# Mutating a nanobody against a HicB family antitoxin

An aspartate on a loop of the target sat where two of the nanobody's binding loops met, with a lysine and an arginine on hand to pair with its charge and a phenylalanine lying against it. It belonged to an acidic site on an Actinomycetota type II toxin-antitoxin system HicB family antitoxin. All structures and binding effects here were predicted, and none should be taken as an experimental finding.

Target sequence: MADLYEVLLVDAGQRWHAGWVVDDETETDVLLRHKGKVPAFASRAALEHHAQERGLELQEDLPDEIDLELGGWLPHGLPLPPTAEVSELWHLLYDDPVAGKALSGEELGEAYDDLVEEEPHWFATHGPTARQALADAVQRLRTLLDPG

Starting nanobody: EVQLVESGGGLVQPGGSLRLSCAASGFTFDVFTMAWFRQAPGKEREGVSGIKPSNGRTYYADSVKGRFTISSDNAKNTVYLQMNSLRPEDTAVYYCARWRGFPPPPIREYRVDYWGKGTLVTVSS

In silico complex, binder last:
């Protein structure tokens, strides 16, 4: 059985309300797709209306909010974000069938492992590589966003 | 090495209270959501509550909402579950869990990558 949750994607100051699908049978959780795109709305009400038209029930849980630019770090390299925010963006993108391709490979897998184990040295060691990969993943996600 | 060590379980009368603790080590504490799951005899393990230590956001299963409170002490890498107004149906082994994933907060155990050994809570007169 799949459940639908709200997520807030913040991109350059714009807050998009999107759906997050959690599917127990496939053990996957990904952004909601419609006609190959990710429907993105200016309000929860608009997302809920879209979900209802498709026979989906949006859960009442308060949404988490993700800044797709990590406070400016992705586009500019500064300020340095907290590791918790980097990891949360990574978790959002990694399992996405389109955006996650930018995060594949052994080197990035090692960077992720170090992120979760070695916070004090992570930005010096992996920052430039991770910033590039995450920026590529975010750009892939942006191509999928379909403002409603 | 990741370790999750639960404590605080025991026998309590209906209506009573217990506080569970989970001491975490071996990882960057606030990168993950920390969660409590429970398994009653003969039942599937179910999510009870979760917390993101990085921002303090919490989740509660409907069956415990209003009675249980999850919290964290990030300086001690410890998660707490305050259980009030306990009922016999709260009897279970309670597990601390590290949840790897993006929202929503956790009732699906397939994202749990580390489990504690569990602590038994018995609610009985």
């Amino acid at each position: 059985m799949a459940d639908l949750y709200e997520v807030l994607l913040v991109d350059a100051g714009q807050r998009w309300h999107a759906g997050w699908v959690v599917d127990d049978e496939t053990e996957t959780d990904v952004l909601l797709r419609h006609k190959g795109k990710v429907p993105a709305f200016a309000s929860r009400a608009a997302l809920e209306h879209h979900a209802q038209e498709r026979g989906l029930e949006l859960q009442e849980d308060l949404p988490d909010e993700i800044d797709l630019e990590l406070g400016g770090w992705l586009p500019h390299g500064l300020p340095l974000p907290p590791t918790a925010e980097v990891s949360e963006l990574w978790h959002l993108l990694y399992d996405d069938p389109v955006a996650g391709k930018a995060l594949s490979g052994e080197e990035l897998g090692e960077a992720y492992d170090d992120l979760v184990e070695e916070e004090p040295h992570w930005f010096a060691t992996h920052g430039p590589t991770a910033r590039q990969a995450l920026a590529d993943a975010v750009q892939r996600l942006r191509t999928l966003l379909d403002p409603g | 090495e990741v370790q999750l060590v639960e404590s605080g379980g025991g026998l309590v009368q209906p209506g009573g209270s217990l506080r569970l603790s989970c001491a975490a080590s071996g990882f960057t504490f606030d990168v993950f959501t920390m969660a409590w799951f429970r398994q009653a005899p003969g039942k599937e393990r179910e999510g009870v509550s979760g917390i993101k230590p990085s921002n303090g956001r919490t989740y509660y299963a409907d069956s415990v909402k209003g009675r249980f409170t999850i919290s964290s002490d990030n300086a001690k890498n410890t998660v707490y579950l305050q259980m009030n107004s306990l009922r016999p149906e709260d009897t279970a082994v309670y597990y601390c869990a590290r949840w790897r994933g993006f929202p929503p907060p956790p009732i699906r155990e397939y994202r749990v990558d580390y489990w504690g050994k569990g602590t038994l809570v018995t609610v009985s007169s």

Numbering runs sequentially along each chain, without an antibody scheme. The aspartate was target D64, and it lay within reach of the binder's CDR2 and CDR3, while CDR1 rested against target V116. Every mutation was in the binder, and each candidate was compared with the working design, the best one up to that point.

## R57Y+F102W

The predicted effect of R57Y+F102W on binding was unfavorable. In CDR2, R57 had formed a salt bridge with target D64 and hydrogen bonds to the backbone of L62 and P63. Tyrosine gave these up for a hydrogen bond to target D61. In CDR3, F102 had sat among target V7, D64, I66, E88, H91 and L92, and tryptophan kept most of those neighbors, trading E88 for W20. Losing a positive charge beside an acidic loop was a plausible cost, though the pair could not assign blame. Neither mutation was kept.

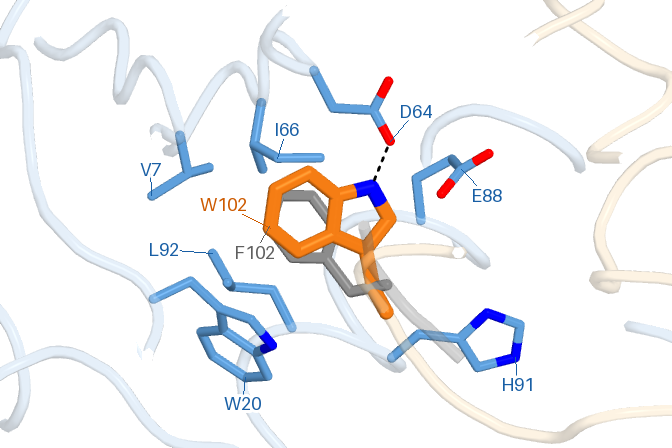
F102W is shown with target V7, W20, D64, I66, E88, H91 and L92, the old side chain in gray, the new one in orange and the target residues in blue. The close-ups each come from a single predicted structure, whose polar contacts are dashed; a bond that most other predictions lack is treated as absent in the text.

## S54K+Y110L

In the model, S54K+Y110L appeared to compromise binding. S54 in CDR2 had only grazed target A84, whereas lysine made a salt bridge with target E88. In CDR3, leucine still lay against target E27 but lacked the hydrogen bond from Y110 to the backbone of target T28. The new charge pair evidently did not make up for whatever was lost, and both mutations were dropped.

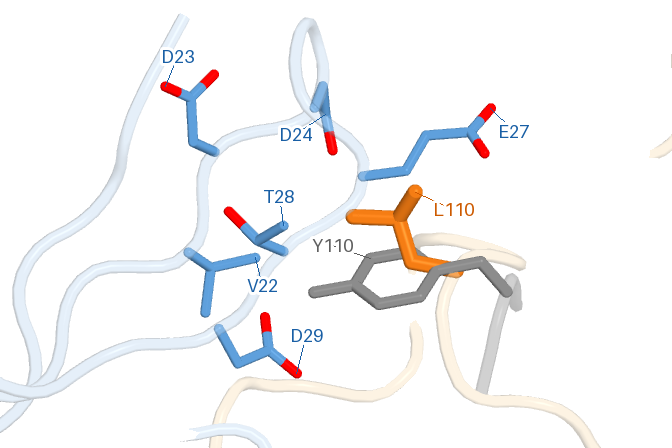
Y110L is shown near target E27, T28 and D29.

## R57Y

Following R57Y alone, the nanobody was predicted to bind more weakly. Tyrosine hydrogen-bonded to target D61 and touched L62, but the D64 salt bridge and the backbone hydrogen bonds were gone. A neutral ring seemed a poor substitute for a charged group that can donate several hydrogen bonds. Arginine stayed, and this loss could account for the first candidate without implicating F102W.

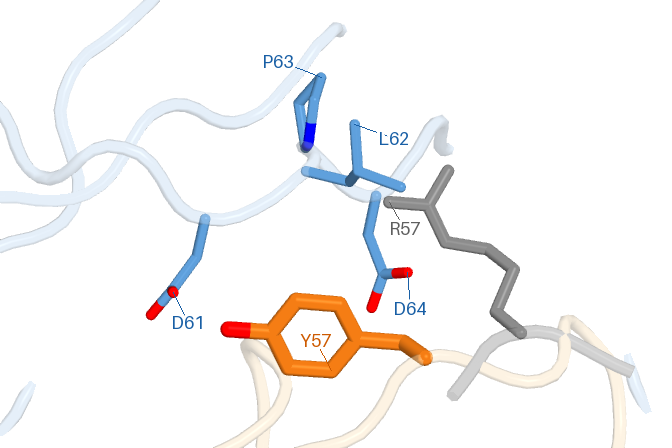
R57Y is shown beside target D61, L62, P63 and D64.

## R100S+R111K

Compared with the working design, R100S+R111K produced looser predicted binding. In CDR3, R100 had leaned on target H91 and hydrogen-bonded to Y112, while serine hardly reached H91. R111 had formed salt bridges with both target D29 and D95, and lysine held only D95. Arginine's broad guanidinium group is probably better at spanning separate carboxylates, but either mutation could have caused the decline. Both arginines were retained.

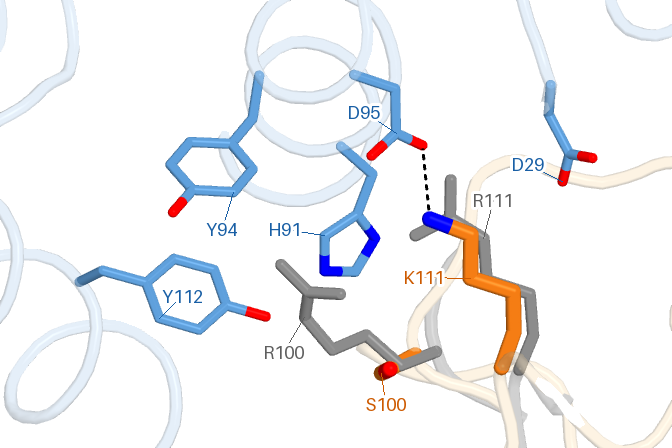
R100S and R111K are shown with target D29, H91, D95 and Y112.

## R111S

The computed effect of R111S was strongly unfavorable. The complex could no longer be placed reliably, so the serine's contacts could not be read. A short, neutral side chain could hardly replace the bridges to target D29 and D95, which suggested that R111 was an anchor. It was left in place.

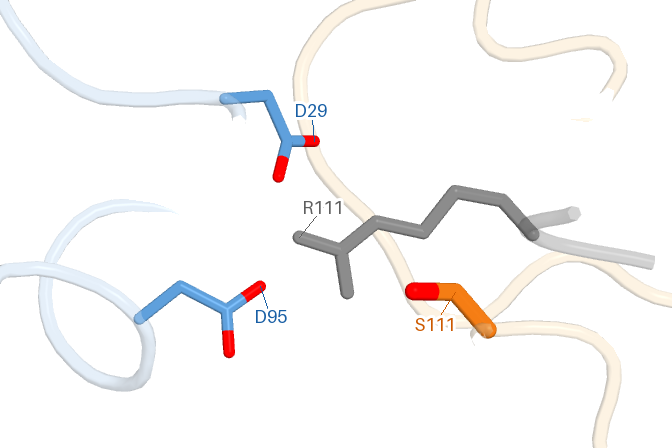
R111S is shown with target D29 and D95.

## S54F

S54F appeared to boost predicted binding by a large margin. Where serine had just brushed target A84, phenylalanine lay across both A84 and E88. Binder K52 also settled against E88 and binder Y59 against D64, although R57 lost its hydrogen bond to the P63 backbone. The ring likely covered helical surface that serine had left open, since an alanine and the aliphatic stem of a glutamate can both support a nonpolar partner. This candidate became the working design.

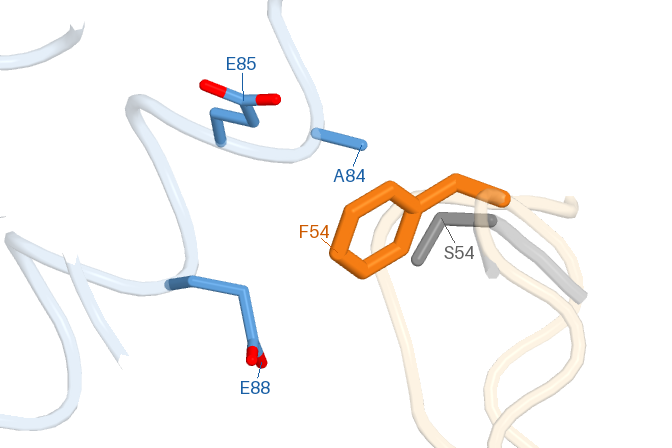
S54F is shown against target A84, E85 and E88.

## T28F+P104R

Following T28F+P104R, the nanobody was expected to bind far more weakly. Binder T28 in CDR1 had hydrogen-bonded to the backbone of target V116 through both side chain and main chain. Phenylalanine lost those bonds and rested on target E118. In CDR3, P104 had made little contact, while arginine reached target Y5 and W20 and paired with D64. The lost CDR1 bonds or a loosening of the proline-rich CDR3 may have outweighed that gain. Neither mutation was carried forward.

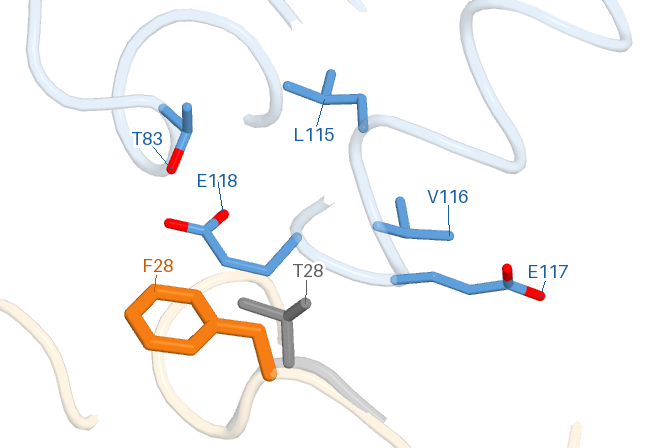
T28F is shown beside target L115, V116, E117 and E118.

## F102Y+P103S

Set against the working design, F102Y+P103S produced much looser modelled binding. Tyrosine hydrogen-bonded to target D64 and touched W20 but left I66. P103 had lain against target W20, and serine found no stable partner. A hydroxyl may have been unwelcome in this partly hydrophobic pocket, or the loop may have needed proline's stiffness. The two could not be separated, and both were discarded.

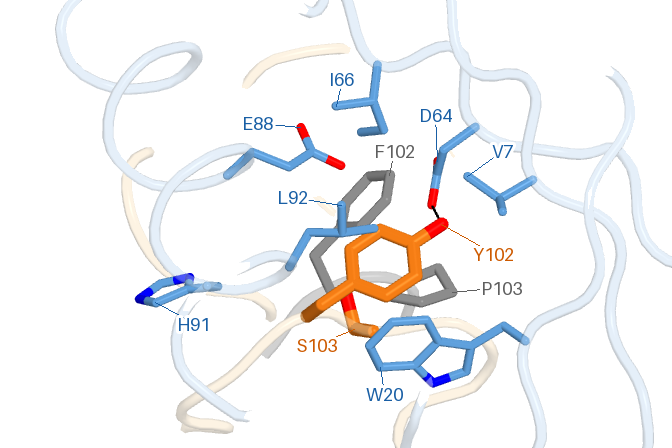
F102Y and P103S are shown with target V7, W20, D64, I66, E88, H91 and L92.

## T28S

The predicted effect of T28S on binding was essentially null. Serine exchanged threonine's hydrogen bonds to the target V116 backbone for one to E118. A small hydroxyl-bearing residue could apparently find an alternative partner here, so those particular bonds seemed replaceable. With nothing gained, threonine stayed.

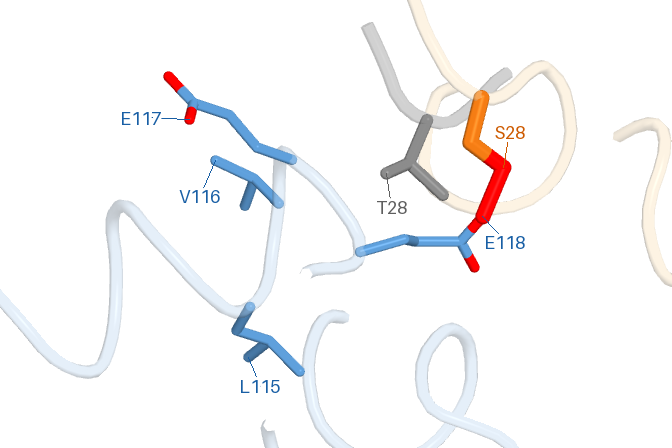
T28S is shown with target L115, V116, E117 and E118.

## K52N

K52N appeared to weaken binding in the model. K52 in CDR2 had formed salt bridges with target D64 and E88, whereas asparagine managed only a hydrogen bond to E88. Neighboring F54 also left E88 and touched target P82. Lysine's length and charge probably tied the target's loop and helix to CDR2 in a way a short amide could not, and it was retained.

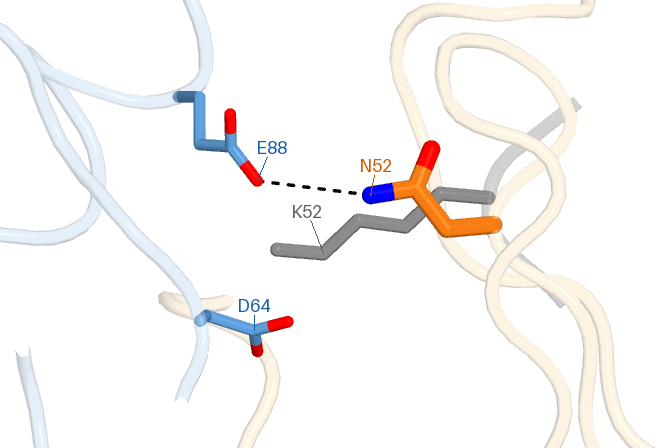
K52N is shown with target D64 and E88.

## F102W+P105H

Following F102W+P105H, the nanobody was predicted to bind more strongly. Tryptophan gave up target H91 but added V7 and E65, keeping D64, I66, E88 and L92. P105 had only skimmed target Y5 and W20, while histidine lay against Y5 and hydrogen-bonded to D61. Binder R108 also switched its salt bridges from target D3 and D24 to D29. A fuller pocket and a new polar contact were both reasonable explanations, but neither mutation was tried alone. The pair joined S54F in the working design.

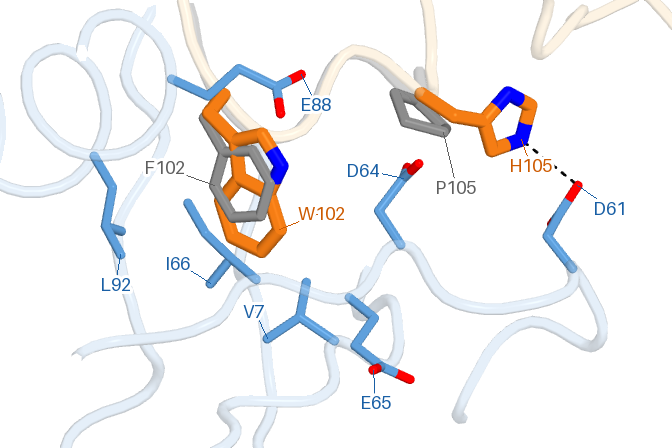
F102W and P105H are shown with target V7, D61, D64, E65, I66, E88 and L92.

## F54S

Relative to the new working design, F54S produced far looser predicted binding. The ring's contacts with target A84 and E88 shrank to a glancing touch on E88. New interactions elsewhere, including a salt bridge from binder R100 to target D95, did not compensate. The reversion supported the value of covering this helix, now with a different CDR3, and phenylalanine stayed.

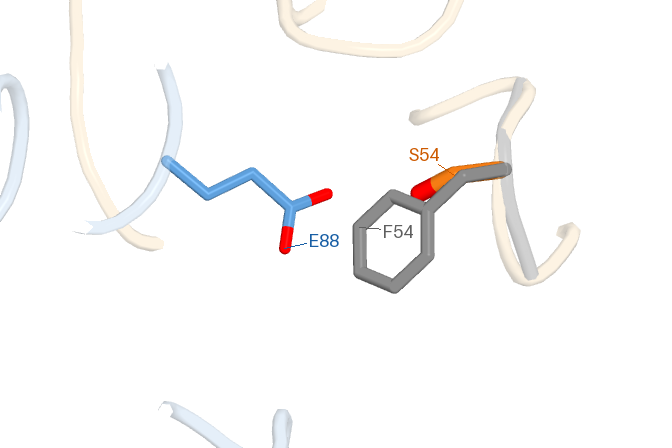
F54S is shown near target E88, with the old binder laid onto the new pose.

## Y110P

The modelled effect of Y110P was strongly unfavorable. Y110 had lain against target E27 and hydrogen-bonded to the backbone of target T28. Proline made no lasting contact, and binder R108 lost its close fit against target D29. Besides removing the ring and hydroxyl, proline may have distorted the backbone next to R111. Tyrosine was kept.

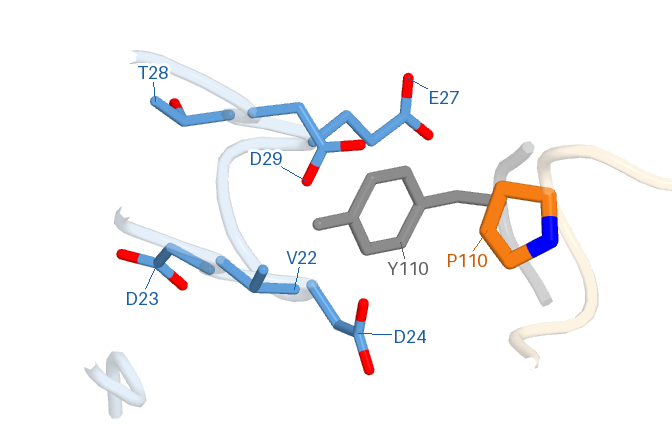
Y110P is shown near target E27, T28 and D29.

## F54N+R111Y

In the prediction, F54N+R111Y appeared to compromise binding severely. Asparagine touched target A84 but not E88. Tyrosine hydrogen-bonded to target D29 in place of the arginine's salt bridges to D29 and D95. Both positions had already proved sensitive to single mutations, so each change plausibly contributed. Neither was kept.

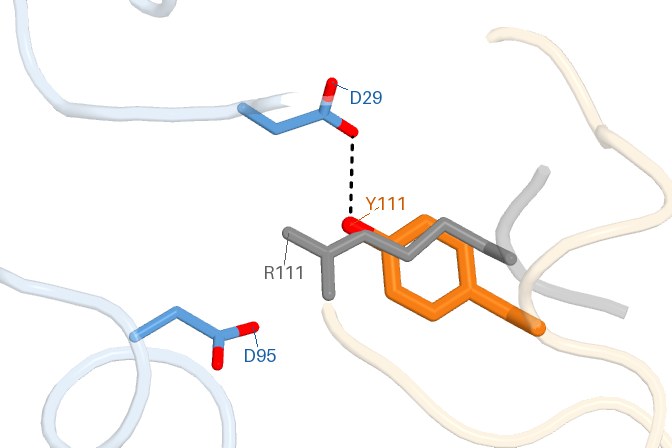
R111Y is shown with target D29 and D95.

## F54Y+P106I

Following F54Y+P106I, the nanobody was expected to bind much more weakly. Tyrosine still covered target A84 and E88, and isoleucine in CDR3 met target Y5 and V22 just as proline had, so these contacts did not explain the result. Binder P103 did slip away from target V7 and D64, and W102 from E65, which hinted at a shifted loop. The working design was unchanged.

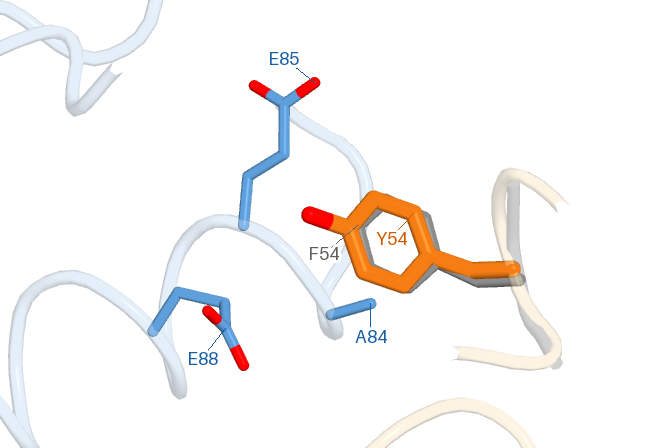
F54Y is shown against target A84, E85 and E88.

## D30S

Compared with the working design, D30S produced roughly equivalent predicted binding. D30 in CDR1 had scarcely touched target A84, and serine stayed similarly remote from A84 and E118. Removing a negative charge near an acidic target might have helped, but this position was probably too peripheral to matter. Aspartate remained.

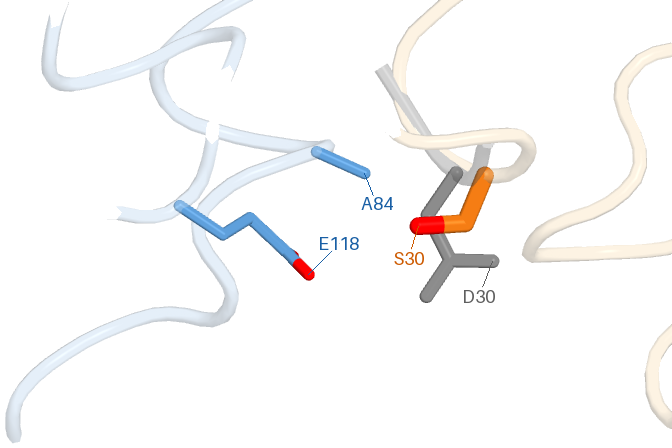
D30S is shown near target A84 and E118.

## F54L+Y110L

The computed effect of F54L+Y110L was strongly unfavorable, and the model found no dependable arrangement of the complex. The mutations removed the ring covering target A84 and E88 as well as the tyrosine that engaged target E27 and T28. Leucine's hydrophobicity was apparently not enough in at least one of these places, though no new contacts could be examined. Both were rejected.

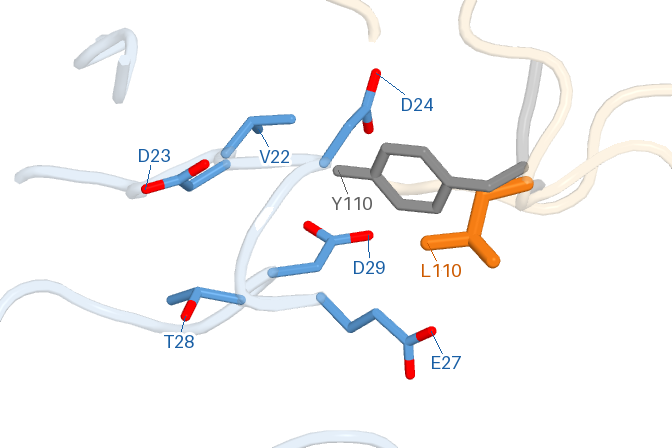
Y110L is shown near target E27, T28 and D29.

## The resulting nanobody

The best design overall carried S54F+F102W+P105H. It was predicted to bind far better than the starting nanobody, with a confidently modelled interface.

Final sequence: EVQLVESGGGLVQPGGSLRLSCAASGFTFDVFTMAWFRQAPGKEREGVSGIKPFNGRTYYADSVKGRFTISSDNAKNTVYLQMNSLRPEDTAVYYCARWRGWPPHPIREYRVDYWGKGTLVTVSS

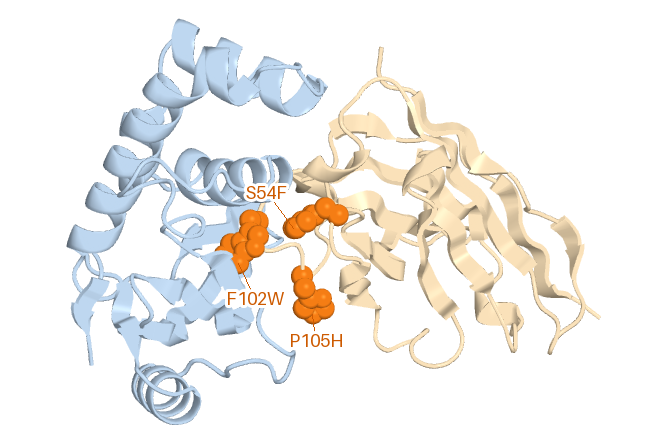
The whole final complex is shown with the target in pale blue, the binder in pale orange and the side chains that differ from the start as orange spheres.

## What the target wanted from a binder

The predictions favored long, positively charged side chains facing the target's carboxylates: binder K52 between D64 and E88, R57 at D64, and R111 between D29 and D95. They also favored aromatic cover, most clearly binder F54 over target A84 and E88, along with Y110 beside target E27 and T28. Binder W102, in the pocket lined by target V7, I66 and L92, and H105, at target Y5 and D61, were favored as a pair. In CDR1, threonine or serine served at position 28, and position 30 tolerated aspartate or serine.

The changes to avoid, on these predictions, were neutralizing binder positions 52, 57 or 111, shrinking F54 to serine, and putting proline at 110. Every candidate that replaced binder P103, P104 or P106 also fared much worse, though always alongside another mutation. An extra salt bridge was no guarantee of better predicted binding when the same candidate gave up established contacts.